Researcher: The binder covers a largely helical surface, mixing hydrophobic and charged side chains, on a DUF4168 domain-containing protein from Echinicola.

The target is: MINLNEMKKVSLFTAMMLLLGFGLHAQQIAPQAPQNAAKASDFTDEEYDKFVNINAELIPVQQEVQGKMMDAIKAEGLDVQRFQELMQAQQTGKLTDASDDPEEIGKFNKAGQKVMEIQKEVQTKAQGLIKENELSVQKFQQMSMAYNQSQEVRAKVDTLISEKMEQQ

The starting nanobody is: QWQLVESGGGLVQAGGSLRLSCTASGFTFSDYYIGWYRQTAGNEREWVALITTSGRKLYADSVKGRFTISRDNAKNTVYLQMNSLKPEDTAVYYCTASEGLIPYLTTIYWGQGTPVTVSS

Modelled complex:
């Protein structure tokens, strides 16, 4: 049985981001940190090309598993939107504030375990693509966090991905 | 706090048309990429269409030329016009809202789904 606390010991922005595809928000620890947010110039054009290549391949894989994850959540008797709310609360340490129903928390934990198991396919694919594109895991994690936290980085990456999708 | 509500699904004969709507409450669509996904009886979950915050429209190859996505920010609503429908378009259609094109790196919100059945 997979313990969510054991998942924290795995050094893994990548695994966590892939496992929580429904609603991962990186909460800023310092409220003033927005002025220190990553800038588009923090990464090279080559690094952007590699990051975009990896993610262009991962998007279809994530589409495949999203249906499986939604079904697993519903099978535990929990609404998908409610699961997303509870996941966001858990990420901020406020799960018991969001729900005081032990039955609902039980459903959430069971659904969360199934979602993590379904994400293993995406995690394996991501590790292979990172290696193939010669981007370090550390740099991929850095750029993934920057995409999540910086509108400037997100806008640049999304433009590059859109151009790639239009060329097909 | 926030909610996405799809509507407009139903039964239609092949070659027909349907217009799906997705209305948001609790947040403003103009700040989000709005997309449509569908799930078929064969287990495959598939991205269908997306409209960016700047109004750029992207489509899956399987629906290009037949489906059109549009948004009405004043009504906080996105539409999916589906023309020339085929039996393989039969699916539950889900509206989504996200902060970016890489959905697993940002928060993604899902609607409840609206079933579409295309009979031969």
């Amino acid at each position: 049985m997979i313990n969510l606390n054991e998942m924290k010991k795995v050094s893994l922005f990548t695994a966590m981001m892939l496992l929580l595809g429904f609603g991962l928000h990186a909460q800023q620890i310092a409220p003033q940190a927005p002025q220190n947010a990553a800038k588009a110039s923090d990464f090279t054009d080559e690094e952007y090309d590699k990051f975009v290549n990896i993610n262009a391949e991962l998007i279809p894989v994530q589409q495949e598993v999203q249906g499986k994850m939604m079904d697993a959540i519903k099978a535990e008797g929990l609404d998908v939107q409610r699961f997303q709310e509870l996941m966001q609360a858990q990420q901020t340490g406020k799960l018991t504030d969001a729900s005081d129903d032990p039955e609902e928390i039980g459903k959430f934990n069971k659904a969360g375990q199934k979602v993590m198991e379904i994400q293993k396919e995406v995690q394996t694919k991501a590790q292979g693509l990172i290696k193939e594109n010669e981007l370090s895991v550390q740099k991929f994690q850095q750029m993934s966090m920057a995409y999540n936290q910086s509108q400037e980085v997100r806008a640049k990456v999304d433009t590059l991905i859109s151009e790639k999708m239009e060329q097909q | 706090q926030w909610q996405l509500v799809e509507s407009g699904g139903g039964l239609v004969q092949a070659g027909g048309s349907l217009r799906l709507s997705c209305t948001a409450s609790g947040f403003t669509f103009s700040d989000y990429y709005i997309g449509w996904y569908r799930q078929t009886a064969g287990n495959e979950r598939e991205w269908v269409a997306l409209i960016t915050t700047s109004g750029r429209k992207l489509y899956a190859d399987s629906v290009k030329g037949r489906f059109t996505i549009s948004r009405d920010n004043a009504k906080n609503t996105v539409y999916l016009q589906m023309n020339s429908l085929k039996p393989e378009d039969t699916a539950v259609y889900y509206c989504t809202a996200s902060e970016g094109l890489i959905p697993y790196l940002t928060t993604i919100y899902w609607g409840q789904g609206t079933p579409v059945t295309v009979s031969s």

Modeller: Every structure and binding effect here, however believable, is computed rather than measured. Each mutant is built on and compared with the best design so far, and only improvements carry forward.

Researcher: Does the Y33H/Y104W mutant hold onto the target as well as before?

Modeller: Yes, and it is predicted to hold better, so both edits stay. In CDR1, H33 keeps tyrosine's hydrogen bond to target D158. In CDR3, W104 gives up a hydrogen bond to target N55 but packs more widely, adding target L19 and I59 as the pose shifts. The larger ring may help, though neither edit is isolated.

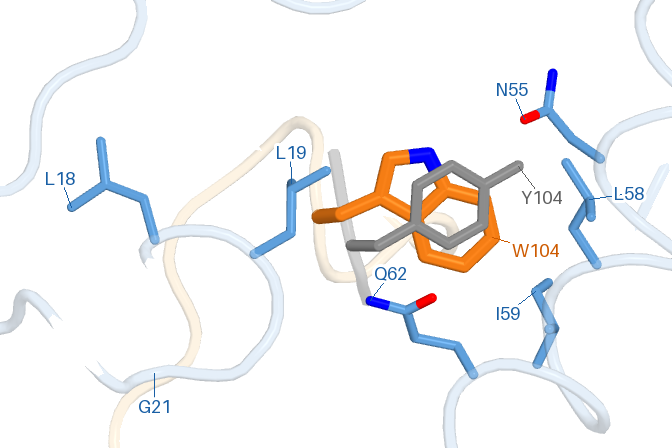
Y104W near target N55, L58, I59 and Q62, with the old side chain gray, the new orange and target residues blue. Only one of the repeated predictions is pictured each time, with dashes for its possible hydrogen bonds; the discussion ignores those that don't recur across predictions.

Researcher: Does L58V/I102D raise, lower or preserve binding?

Modeller: It lowers predicted binding sharply, leaving no reliable pose. Binder I102 had rested against target N55, Y147 and I161, where burying a charge is probably costly. Shortening binder L58, in CDR2, may contribute.

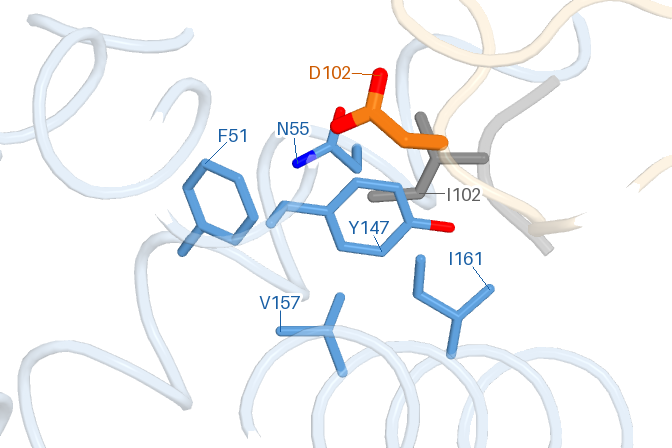
I102D beside target F51, N55, Y147 and I161.

Researcher: Does the nanobody bind better with L58I/T106V?

Modeller: No, the prediction is about the same. Binder residue 58 moves from target S162 and E166 to M165, while V106 still meets target Y147, suggesting threonine's hydroxyl is dispensable.

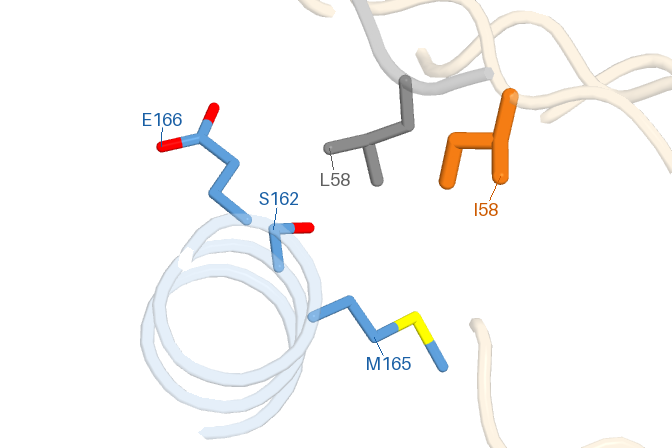
L58I beside target S162, M165 and E166.

Researcher: In what direction, if any, would R56Q/L101K move binding?

Modeller: Steeply downward in the prediction, with no dependable pose. Glutamine cannot make R56's salt bridges from CDR2 to target E163 and E166, and lysine brings charge where L101 lay against target I161. Either could be responsible.

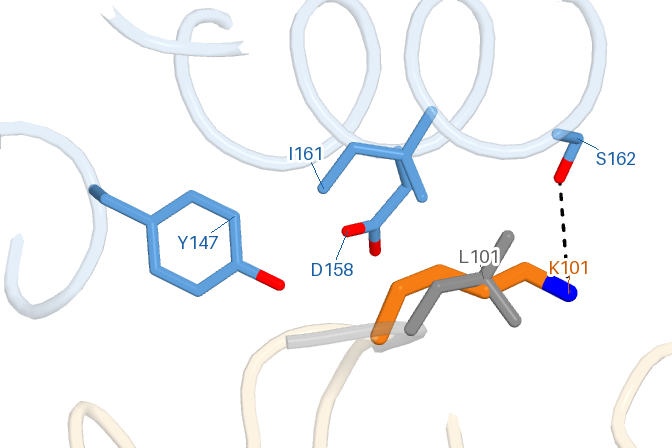
L101K among target Y147, D158, I161 and S162.

Researcher: Does F29V/L58I hold on as well?

Modeller: Yes, just as well, as modelled. CDR1 residue 29 has no lasting target contact before or after. Binder I58 keeps target S162 and exchanges E166 for M165, a reasonable partner for an aliphatic side chain.

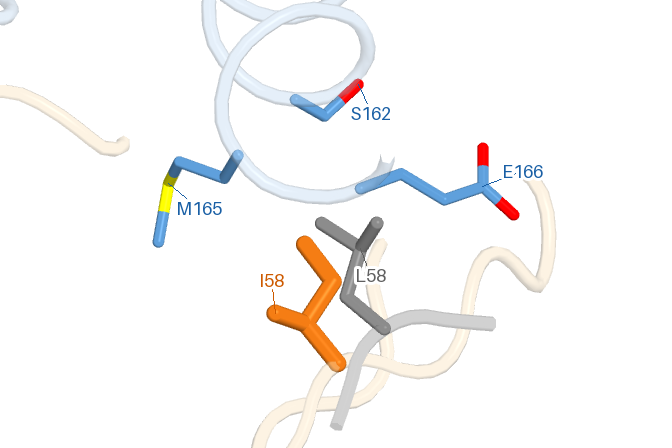
L58I with target S162, M165 and E166.

Researcher: Is binding raised, lowered or preserved by R56N/W104Q?

Modeller: Lowered, according to the prediction. N56 still hydrogen-bonds to target S162 but loses the salt bridges. Q104 engages only target Q62, abandoning tryptophan's hydrophobic partners. Both losses plausibly matter.

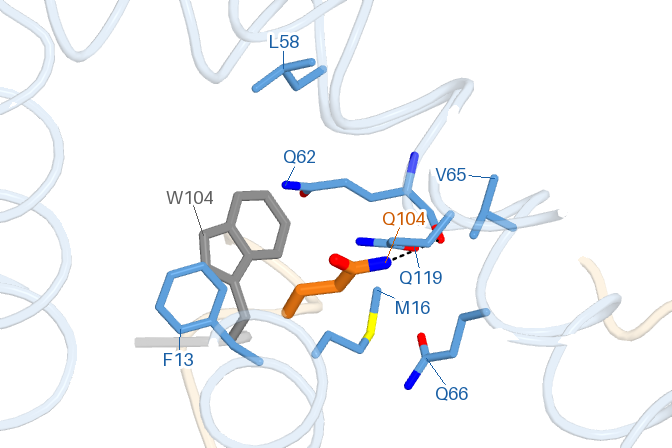
W104Q near target L58, Q62 and Q66.

Researcher: Is binding better with S54D/L101I?

Modeller: Yes, it is predicted to be better, and both edits carry forward. CDR2 residue 54 remains without a steady contact. I101 keeps leucine's backbone hydrogen bonds to target Y147 and D158 and its packing against D158, I161 and S162. The pose shifts, but these contacts do not explain the gain.

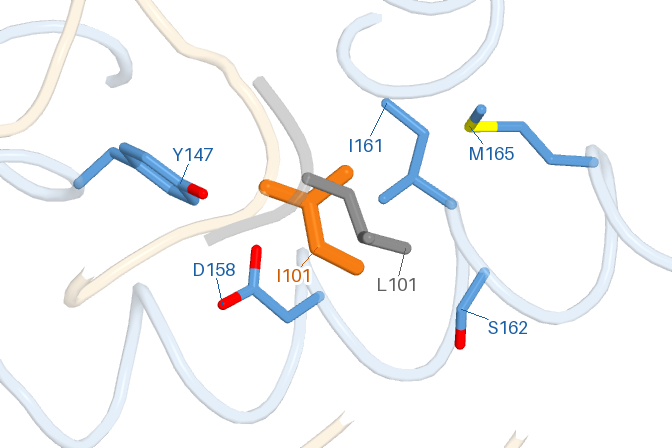
L101I among target Y147, D158, I161 and S162.

Researcher: Which way, if any, does R56K/P103M move binding?

Modeller: Downward, as computed. K56 keeps the salt bridge to target E166 but loses that to E163, perhaps because lysine spans less than arginine's broad guanidinium. M103 only grazes the target, as proline did, and may loosen CDR3.

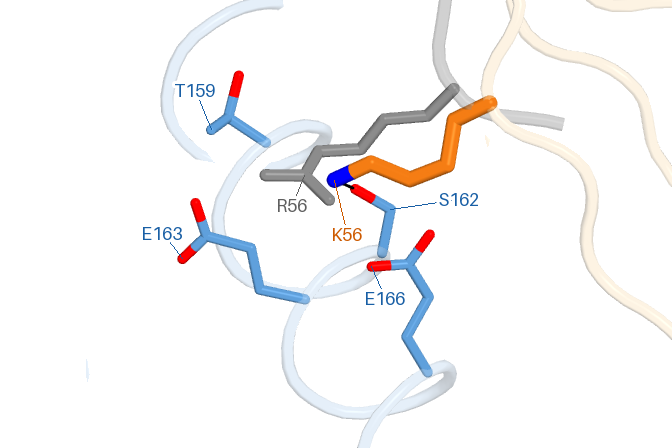
R56K beside target S162, E163 and E166.

Researcher: Does L58T/G100K still hold on as well?

Modeller: No, it is expected to hold far less well, and its pose is uncertain. G100 in CDR3 lay just beside target Y147, R154 and D158, where lysine may not fit. Threonine also offers target M165 less hydrophobic surface than leucine.

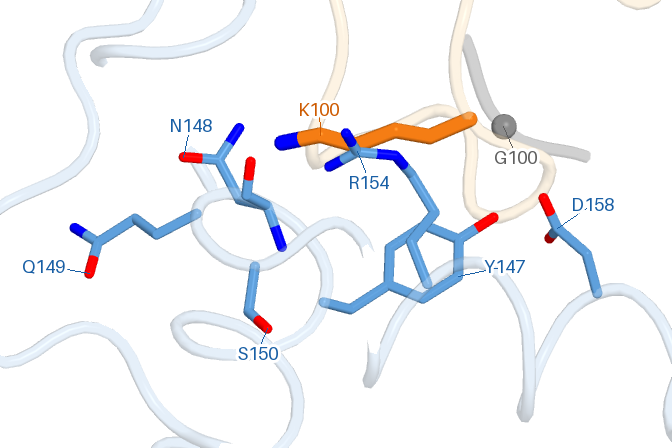
G100K, laid onto the earlier design's pose, near target Y147, R154 and D158.

Researcher: Does I101R/Y109I raise, lower or preserve binding?

Modeller: It greatly lowers modelled binding, and no trustworthy pose emerges. Binder Y109 had no stable contact, so suspicion falls on arginine replacing the isoleucine against target I161, echoing the lysine mutant. Nearby target D158 apparently does not compensate.

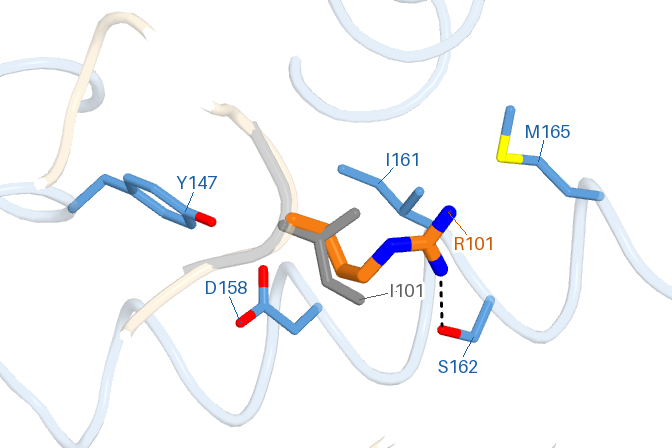
I101R among target Y147, D158, I161 and M165.

Researcher: Does L58I/G100N bind better?

Modeller: No, it is predicted to be far worse, without a credible pose. L58I was tolerated earlier, which points to G100N. The loop may need glycine's small size or backbone freedom beside target Y147 and D158.

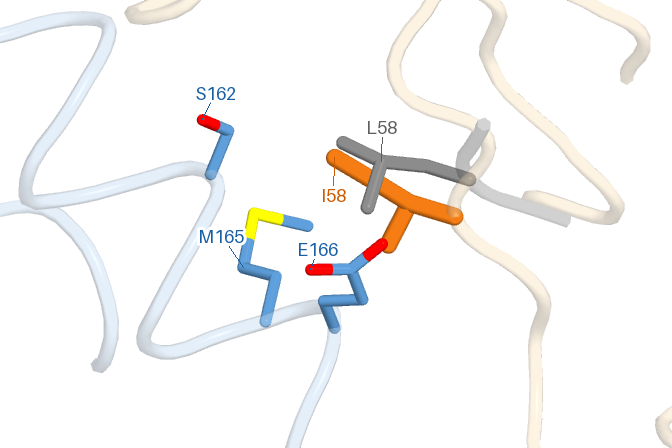
L58I near target S162, M165 and E166.

Researcher: Where, if anywhere, does I34M/T106S move binding?

Modeller: Upward in the prediction, so both edits are kept. CDR1 residue 34 has no steady target contact either way. S106 eases away from target Y147, while neighbouring binder L105 gains target G23. The loop may settle more comfortably, but the contacts give no clear cause.

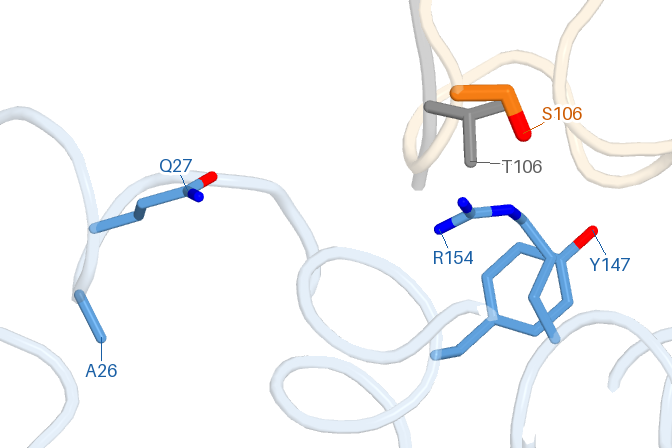
T106S near target A26, Q27, Y147 and R154.

Researcher: Does I101L/W104L hold on as well as before?

Modeller: No, less well, as modelled. L101 keeps its backbone bonds but loses target S162. In a shifted pose, L104 meets target M16, Q62 and Q66, whereas tryptophan covered F13, T14, M17, L58, I59 and Q62. Leucine may be too small for that patch.

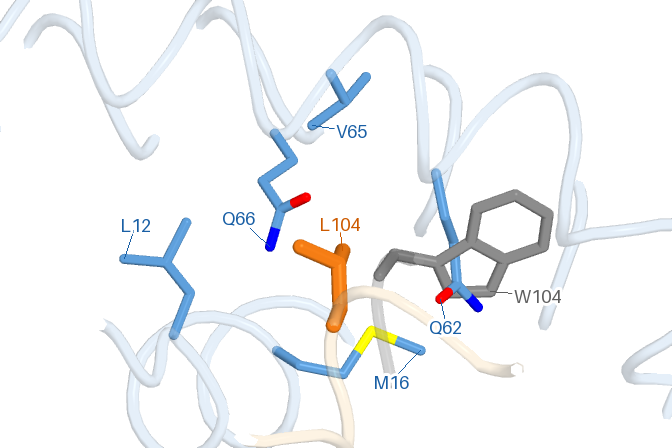
W104L, with the old binder laid onto the new pose, near target M16, Q62 and Q66.

Researcher: Would W104E/L105I raise, lower or preserve binding?

Modeller: It lowers computed binding greatly. E104 hydrogen-bonds to target Q62 and touches F13 but loses tryptophan's other partners. I105 largely keeps leucine's contacts, including target S144 and Y147, so the charge on a hydrophobic patch is the likelier cause.

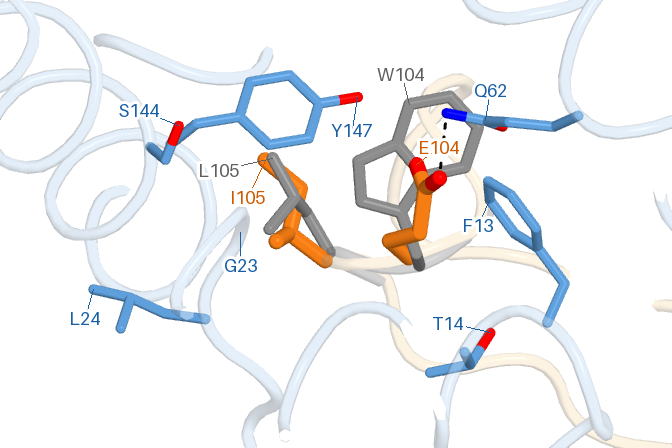
W104E/L105I with target F13, Q62, S144 and Y147.

Researcher: Is binding better with L58I/I101L?

Modeller: No, the prediction is worse. Binder I58 keeps target M165 but loses E166, and framework N43 leaves target M70 and K74. L101 has the same partners as isoleucine. Since L58I seemed neutral earlier, isoleucine's branched shape may suit position 101 better.

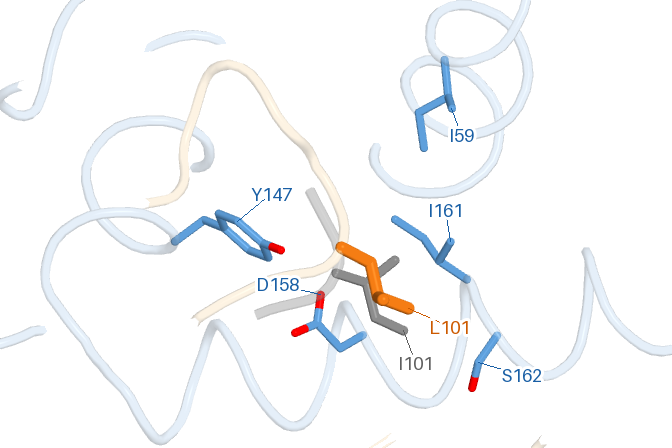
I101L among target Y147, D158, I161 and S162.

Researcher: In what direction, if any, does K57Y/P103L take binding?

Modeller: Far downward, as predicted. In CDR2, Y57 hydrogen-bonds to target E166, which lysine only brushed, and reaches Q167 and Q168. But L103 loses proline's packing against target Q62, the pose shifts, and binder H33 and N43 lose contacts. Proline may be holding CDR3 in shape.

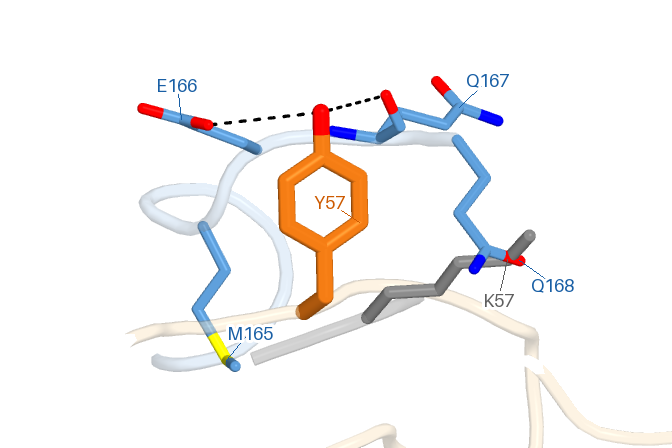
K57Y beside target M165, E166, Q167 and Q168.

Researcher: Does I101L/W104Y still hold on as well?

Modeller: No, it is predicted to hold far less well. L101 retains isoleucine's contacts. Y104 hydrogen-bonds to target N55 and G21 but loses F13, T14, M17 and I59 in a shifted pose. It fares worse than I101L/W104L, so an aromatic ring alone seems insufficient.

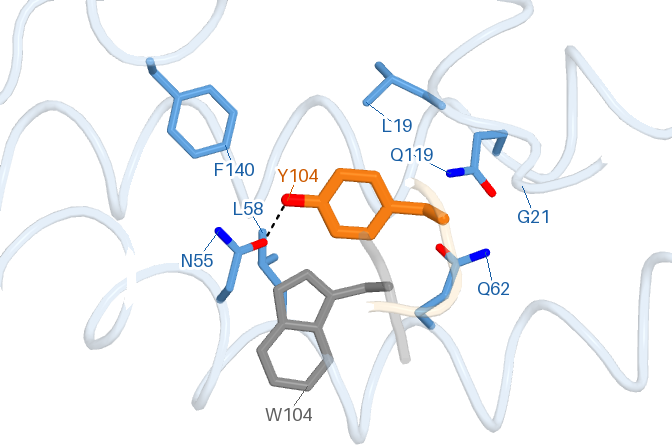
W104Y, with the old binder laid onto the new pose, near target L19, G21, N55 and Q62.

Researcher: Which design comes out best overall?

Modeller: The one carrying Y33H/I34M/S54D/L101I/Y104W/T106S. It is predicted to bind far better than the start, with a confidently modelled interface.

Its sequence is: QWQLVESGGGLVQAGGSLRLSCTASGFTFSDYHMGWYRQTAGNEREWVALITTDGRKLYADSVKGRFTISRDNAKNTVYLQMNSLKPEDTAVYYCTASEGIIPWLSTIYWGQGTPVTVSS

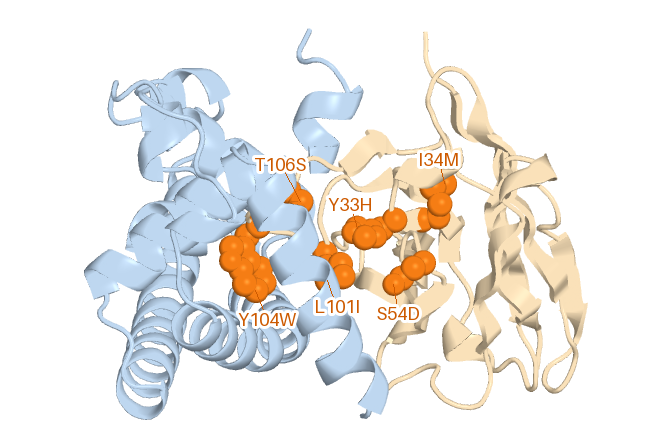
The final complex, with the target pale blue, the binder pale orange and side chains that differ from the start as orange spheres.

Researcher: What does this target want from a binder?

Modeller: The predictions favor a hydrophobic CDR3 at the centre of the interface. I101 and I102 pack against target I161 and hydrogen-bond through their backbones to target Y147, which binder L105 also covers. W104 spreads over the patch around target L58 and I59. Glycine at 100 and proline at 103 seem to shape the loop.

Around it, they favor R56 pairing with target E163 and E166, H33 bonding to target D158, and an aliphatic residue 58 against target M165. They disfavor charge at binder positions 101, 102 and 104, smaller replacements for W104, and side chains at 100. Because the edits come in pairs, each single-position preference remains an inference.